# An antibody Fv against an ArsR-family regulator

The starting design is an antibody Fv that sits across a loop and the neighbouring helices and strand of its target, a bacterial transcriptional regulator of the ArsR family. The structures and binding effects described here are plausible, but all are computed and none is measured.

Target: MEERRLDLVAELLRALGHPLRLKILDFLREEERCVCEIIPAVGAEQSVVSKHLAVLRQAGVLEARKEGLRVLYRIRDPAILDLYDLAQDFVARRLGELAELAVGFQKPPKE

Starting design: VH: QVQLQESGPGLVKPSETLSLTCTVSGFPVSEASWHWVRQAPGKGLEWLGVISLDGATRYNTPFTSRLTISVDTSKNQFSLKLSSVTAADTAVYYCARNLNFYLDHWGQGTLVTVSS VL: EIVLTQSPDFQSVTPKEKVTITCRASQSVGNYLHWYQQKPDQSPKLLIKHATTLASGIPSRFSGSGSGTDFTLTINSLEAEDAATYYCQQTYSKTKTFGQGTKLEIK

The two are predicted to dock like this:
């Protein structure tokens, strides 16, 4: 039981572990979007975007619904964005430490 | 520390355009979505609209014909214009930041009175 | 448009009591429901995000529960500083909406 829970957590983290999938999450932060909007926003070929959407959907990060001929995606549980933001804060603090050793690299912390 | 500050005229004549600016410090205006919310004296909060990361706007239904929200990345500001105002538009106007579907930082609010 | 109905509109409560405020959505909003506190003459402040998660710096006497259409804000052992108006907000739909507010007075 606990080994399967760890496997599920690892699968979730693996699903987030791609820059294009993180771009998809960023685009979906405010509202659901159709695939037709997601493709140009992330700047990749349709077949590539569709595969990444499938990975996120299978991991339970996104859900999809049909509206006429369009498929709309949204973040299933917005709590996933807190995880992503924590990861971004972690990276920002590390980059801040490296910038103190090198000139001029700095990014404002979130929250 | 992220800070938001509303500015603009506190008095606007009926039929004119209410214009407000929110100055954002400590965070790039290009990296979040930004909302306007108002509160008439003694009343509840009323959501007006949002400008998203990609520049798309959404306005609450009663305001779709009168409201414009815009962003100026060079000044790190976003703005509200509400045309054809009446006394019913008298309110405290708040700007607010949204990153994750909630408004995590709010300005202190500015009272705008619509009166002759 | 998704309508949020809060209950009660007003409540006068004694310090140390448990307070429960409800928010009902006209259709499911999943976990896209947030709670704000507004003290007199102040800006709203985020209390609870995503239905159940306490915002940074908020005392643990505040908690949120619910999902879908029925949500509850709970204040365990009310303090005098909790006198305020409380609002729920949904961000599920493209048009965001607030509840009408619940005013708490401390007596």

Binder residues carry H: for the heavy chain or L: for the light chain, and target residues have no prefix. Numbering runs sequentially along each chain.

On the target's loop, H:Ser33 and H:Ser52 hydrogen-bond to Glu30, H:Arg58 pairs with Glu31, and H:Asp54 with Arg33. In the middle, H:Asn100 and H:Phe101 reach between that loop and Leu81. The light chain covers Arg74, Ile75, Pro78 and Asp82.

## The heavy chain around Arg29 and Glu30

For this binder, H:Ser33Tyr with H:Ser52Asp is predicted to hinder binding. Both serines hydrogen-bond to Glu30, and the mutant cannot be placed reliably on the target. A bulky ring may crowd the glutamate, or the new acid may repel it. The start remains the running best.

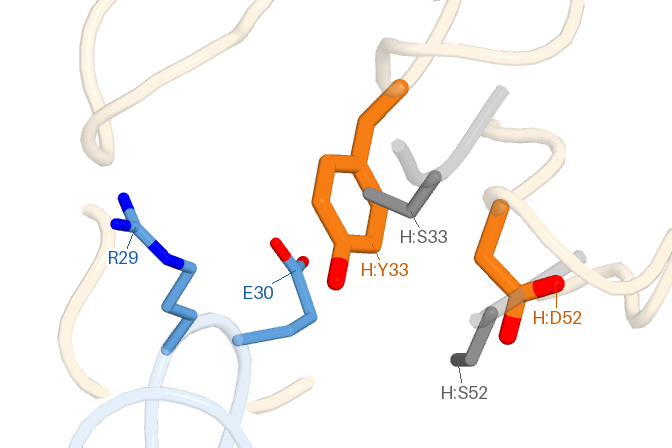
H:Ser33Tyr and H:Ser52Asp beside Arg29 and Glu30, with old side chains gray, new ones orange and target residues blue. Dashes in these pictures mark polar contacts in a single prediction; only those that persist from model to model count as bonds in the text.

Put simply, H:Asn100His is expected to make the binder stick less tightly, and it is dropped. The CDR-H3 asparagine hydrogen-bonds to Arg29 and Asp85 while resting on Leu81. The mutant's placement is uncertain, but a larger, rigid ring may fit these partners less well than the amide.

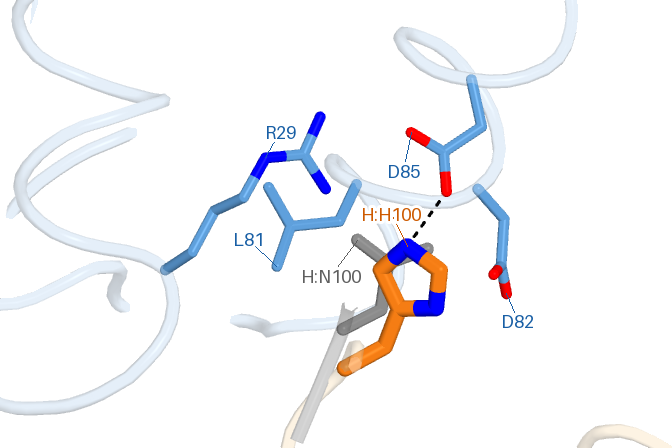
H:Asn100His with Arg29, Leu81, Asp82 and Asp85.

There is reason to expect that H:Arg97Gln weakens binding, so the arginine stays. It sits at the base of CDR-H3 without lasting contact to the target, and the mutant gives no dependable complex. Contacts do not explain the loss, though the arginine may support the loop's shape.

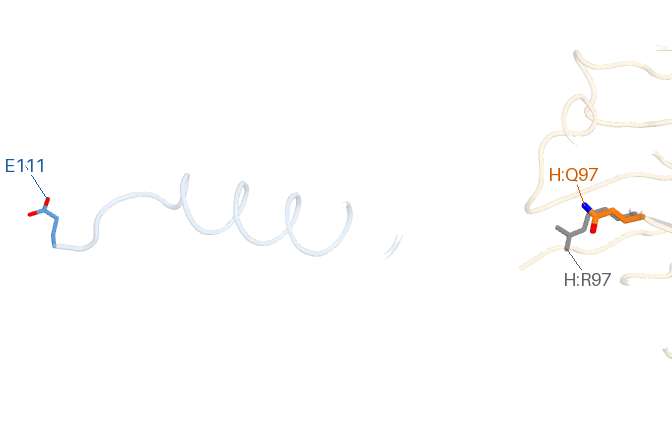
H:Arg97Gln, with the target's Glu111.

With H:Ser52Leu, the binder is predicted to bind far more avidly, and this mutant becomes the running best. In CDR-H2, a hydrogen bond to Glu30 gives way to a leucine lying against Glu30 and Glu31. The H:Ser33 bond to Glu30 and the H:Asp54 salt bridge to Arg33 also go, and H:Arg58 comes near the like-charged Arg33. Covering the glutamates' carbon stems seems to outweigh these costs.

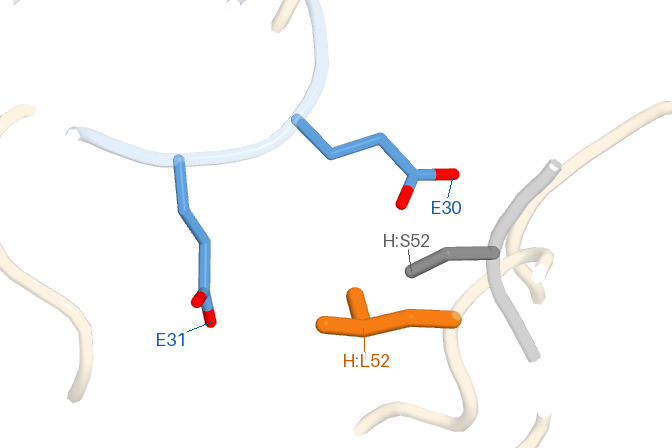
H:Ser52Leu beside Glu30 and Glu31.

## From the acidic loop to Pro78 and Asp82

For this binder, H:Phe101Tyr is computed to be binding-neutral and is not kept. The ring still lies against Arg29, Glu30 and Leu81, now touches Glu31, and adds hydrogen bonds to the backbone of Leu28 and Glu31. Those bonds may only repay the cost of taking the hydroxyl out of water.

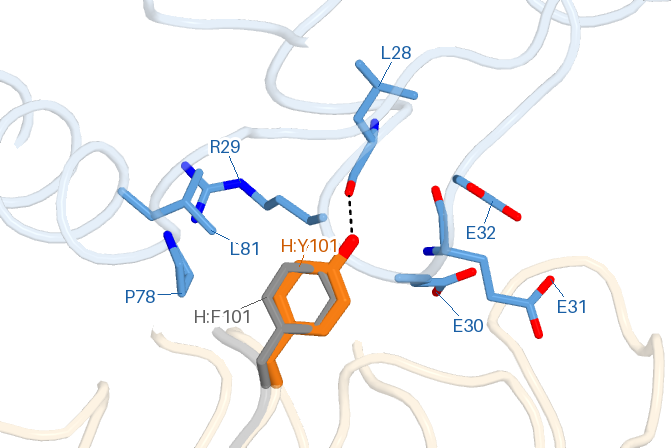
H:Phe101Tyr among Leu28 to Glu32, Pro78 and Leu81.

In short, H:Arg58Asn with L:Tyr32Phe loosens the predicted hold, and neither swap is kept. H:Arg58 trades its salt bridge to Glu31 for a hydrogen bond, while L:Phe32 keeps the contact with Pro78 but cannot bond to the Ile75 backbone. Elsewhere, H:Asp54 regains Arg33 and L:Lys94 leaves Glu31. Either swap could be responsible.

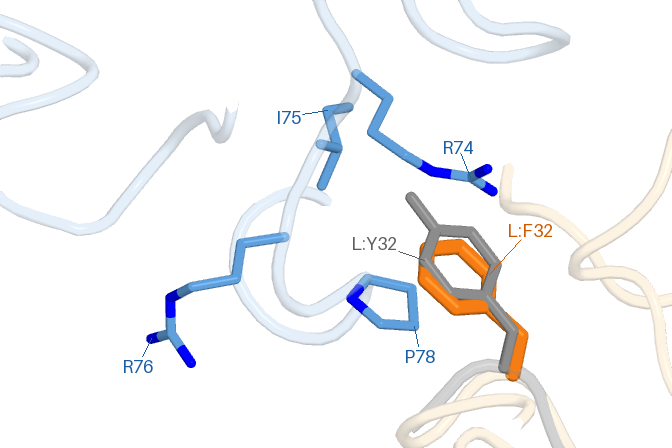
L:Tyr32Phe with Arg74, Ile75, Arg76 and Pro78.

There is reason to expect that H:Asp54Asn with L:Lys49Arg makes binding neither stronger nor weaker, so the running best stands. In this pose, H:Asp54 and its replacement both merely graze Arg33. In the light-chain framework, arginine preserves the lysine's salt bridge to Asp82, suggesting that either positive side chain serves.

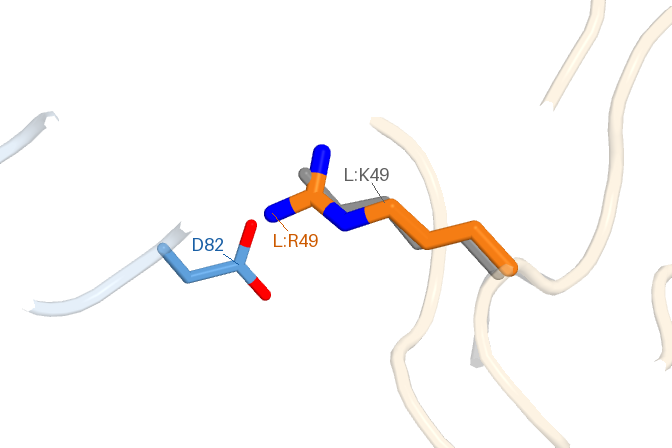
L:Lys49Arg opposite Asp82.

With H:Leu52Tyr, the modelled binder holds the target far less avidly, and leucine stays. Tyrosine still covers Glu30 and Glu31, adds a hydrogen bond to Glu31, and lets H:Ser33 bond to Glu30 again. However, the H:Leu53 backbone loses its bond to Glu30. The ring may be too large to let CDR-H2 settle as it does with leucine.

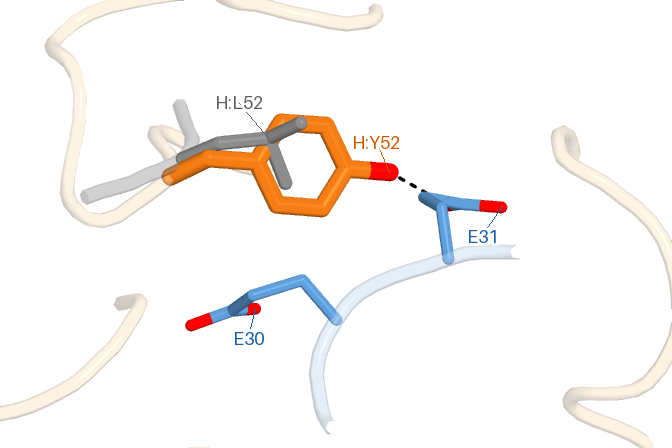
H:Leu52Tyr beside Glu30 and Glu31.

For this binder, H:Asn100Glu with L:Asn31Phe is predicted to hinder binding greatly, and both are discarded. H:Asn100 hydrogen-bonds to Arg29 and Asp85, and L:Asn31 to Asp77, whereas the mutant finds no trustworthy position. Glutamate may be repelled by Asp82 and Asp85, and phenylalanine's side chain cannot hydrogen-bond to Asp77.

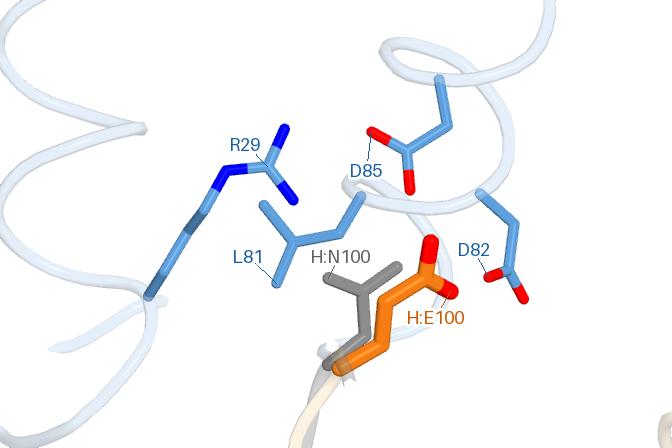
H:Asn100Glu laid onto the earlier design's pose, with Arg29, Leu81, Asp82 and Asp85.

## The flanks at Arg74 and Arg33

Put simply, L:Gly30Asn with L:Tyr92Phe is expected to make the binder stick more tightly, and both join the running best. Where glycine has no stable contact, the CDR-L1 asparagine hydrogen-bonds to Glu63 and the Arg76 backbone. L:Phe92 keeps the tyrosine's packing and backbone bond with Arg74. The new amide is a likely contributor, but neither swap is tested alone.

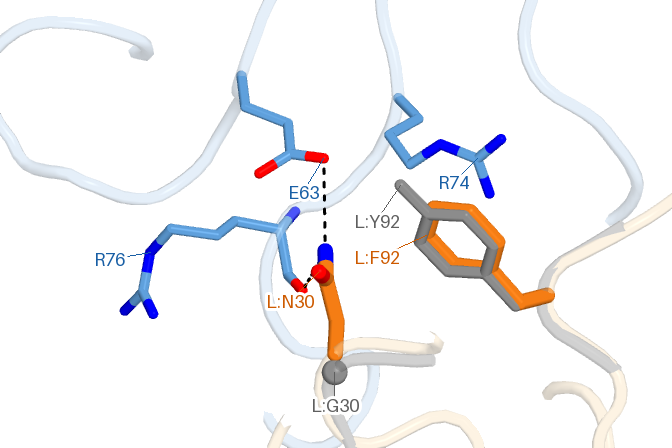
L:Tyr92Phe and L:Gly30Asn with Glu63, Arg74 and Arg76.

H:Leu53Gln with H:Ala56Arg can be expected to leave binding much as it is, and the pair is not carried forward. Glutamine retains the leucine's contacts with Glu30 and adds a hydrogen bond. Arginine, unlike alanine, reaches the target, forming salt bridges with Glu31 and Glu37 but also approaching Arg33. That repulsion and the cost of shedding water may cancel the gains.

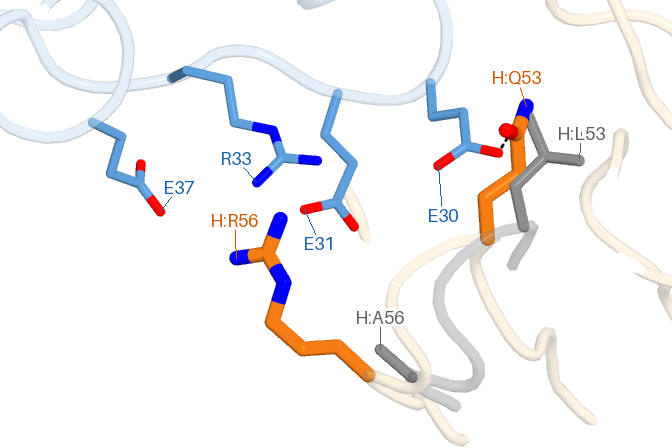
H:Leu53Gln and H:Ala56Arg with Glu30, Glu31, Arg33 and Glu37.

## CDR-H3 and CDR-L1

With H:Asn98Gly, the binder is predicted to bind just as before, and asparagine stays. Neither residue holds a lasting contact with the target in this comparison, which fits the lack of effect.

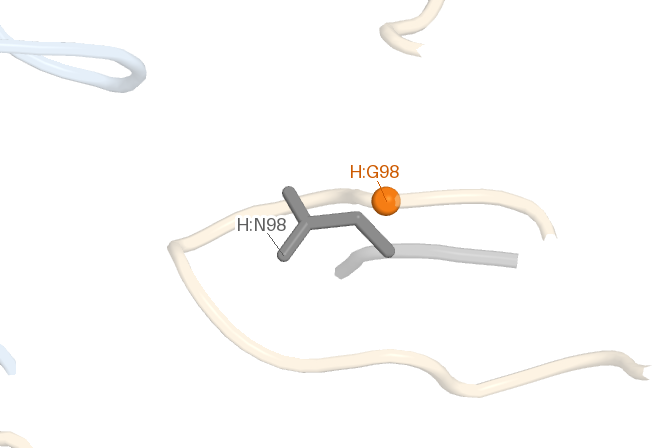
H:Asn98Gly, with no target residue near enough to draw.

For this binder, H:Phe101Glu with L:Tyr32Ile sharply hinders computed binding and is set aside. It removes the ring lying against Arg29, Glu30 and Leu81, along with the tyrosine that meets Ile75 and Pro78. No reliable complex emerges. An acid beside Glu30 is a plausible cause, although the isoleucine may share the blame.

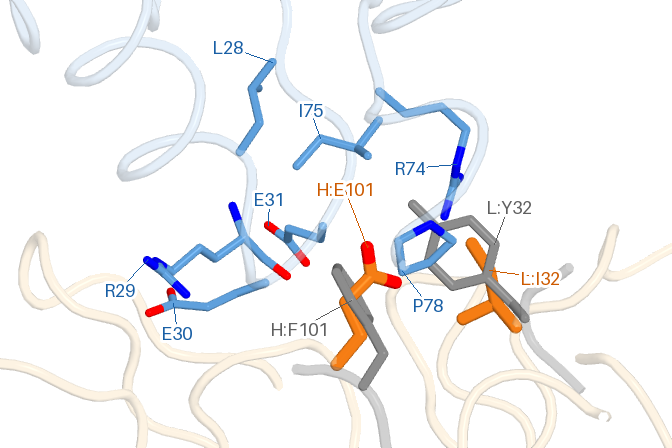
H:Phe101Glu and L:Tyr32Ile with Leu28 to Glu31, Arg74, Ile75 and Pro78.

In short, H:Phe101Tyr with L:Tyr32Leu tightens the predicted hold, and this mutant becomes the running best. H:Tyr101 stays against Arg29 and Glu30, leaves Leu81 and bonds to the Leu28 backbone. L:Leu32 keeps Pro78 but gives up the bond to Ile75. Around Glu30, H:Ser33, H:His35 and H:Val50 gain contacts as H:Leu53 withdraws, and H:Asn100 releases Arg29. H:Phe101Tyr alone is neutral in an earlier background, so the smaller leucine may allow the interface to resettle.

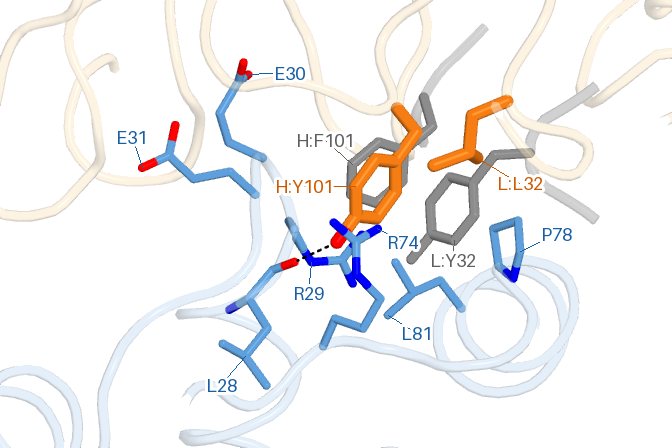
H:Phe101Tyr and L:Tyr32Leu with Leu28 to Glu31, Arg74, Pro78 and Leu81.

## The heavy chain along Phe27 to Arg33

There is reason to expect that H:Asp54Ala makes binding much weaker, so aspartate stays. In the running best it now rests on Phe27 and pairs with Arg33, despite nearby Glu37. Alanine only brushes Phe27, H:Val50 leaves Glu30, and the hydrogen bonds of CDR-H3 rearrange. Asparagine's earlier tolerance here may reflect its similar shape, or a pose in which this residue is hardly engaged.

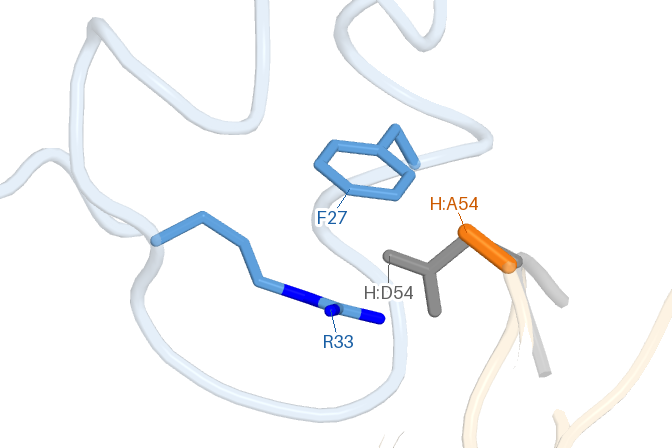
H:Asp54Ala beside Phe27 and Arg33.

With H:Ser33Ala and H:Tyr101Arg, the binder is predicted to bind far less avidly, and neither is kept. Alanine touches Glu30 but loses the serine's hydrogen bond. Arginine still lies along Arg29 and Glu30, bonds to the backbone of Glu30 instead of Leu28, and brings its charge near Arg74. H:His35 and H:Val50 lose Glu30, and H:Leu52 loses Arg33. Both repulsion and a poorer Glu30 pocket may contribute.

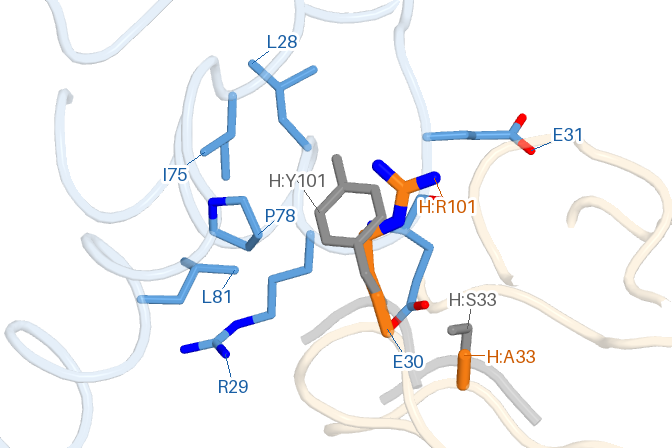
H:Tyr101Arg and H:Ser33Ala with Leu28 to Glu31, Ile75, Pro78 and Leu81.

## The whole interface

The best design overall carries H:Ser52Leu, H:Phe101Tyr, L:Gly30Asn, L:Tyr32Leu and L:Tyr92Phe. Its interface is modelled with confidence, and its predicted binding is far better than the start's.

Final design: VH: QVQLQESGPGLVKPSETLSLTCTVSGFPVSEASWHWVRQAPGKGLEWLGVILLDGATRYNTPFTSRLTISVDTSKNQFSLKLSSVTAADTAVYYCARNLNYYLDHWGQGTLVTVSS VL: EIVLTQSPDFQSVTPKEKVTITCRASQSVNNLLHWYQQKPDQSPKLLIKHATTLASGIPSRFSGSGSGTDFTLTINSLEAEDAATYYCQQTFSKTKTFGQGTKLEIK

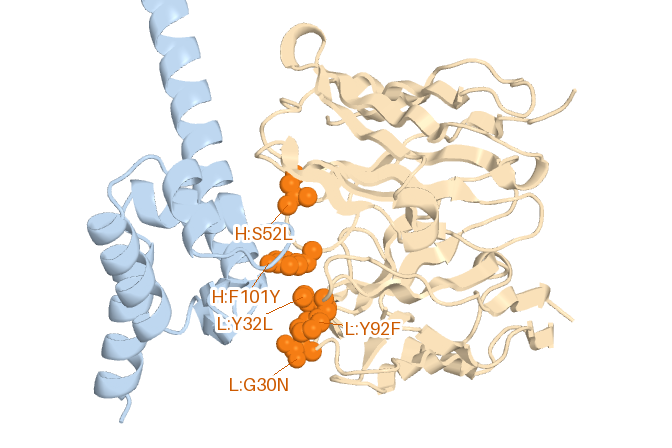
The final complex, with the target pale blue, the binder pale orange and side chains that differ from the start as orange spheres.

The predictions favor a binder that surrounds Glu30, offering polar partners from H:Ser33, H:His35, H:Asn98 and L:Lys96, and nonpolar cover from H:Val50 and H:Leu52. The clearest preference is for the medium-sized aliphatic H:Leu52 over serine or tyrosine. Beside it, they favor complementary charges, with H:Asp54 facing Arg33 and H:Arg58 facing Glu31. In CDR-H3, they favor the small amide of H:Asn100, an aromatic ring such as H:Tyr101, and keeping H:Arg97 despite its lack of steady contact.

On the light chain, they favor nonpolar contact from L:Leu32 to Pro78, a ring such as L:Phe92 against Arg74, and a positive side chain such as L:Lys49 opposite Asp82. L:Asn30 belongs to a favorable pair, though its hydrogen bonds do not persist in the final model.

They disfavor a large ring in place of H:Leu52, histidine in place of H:Asn100, and trimming H:Asp54 to alanine. Less certainly, since the evidence comes from paired swaps, they disfavor charged replacements for H:Asn100 or H:Tyr101. Extra hydrogen bonds and salt bridges alone are no guarantee of better predicted binding.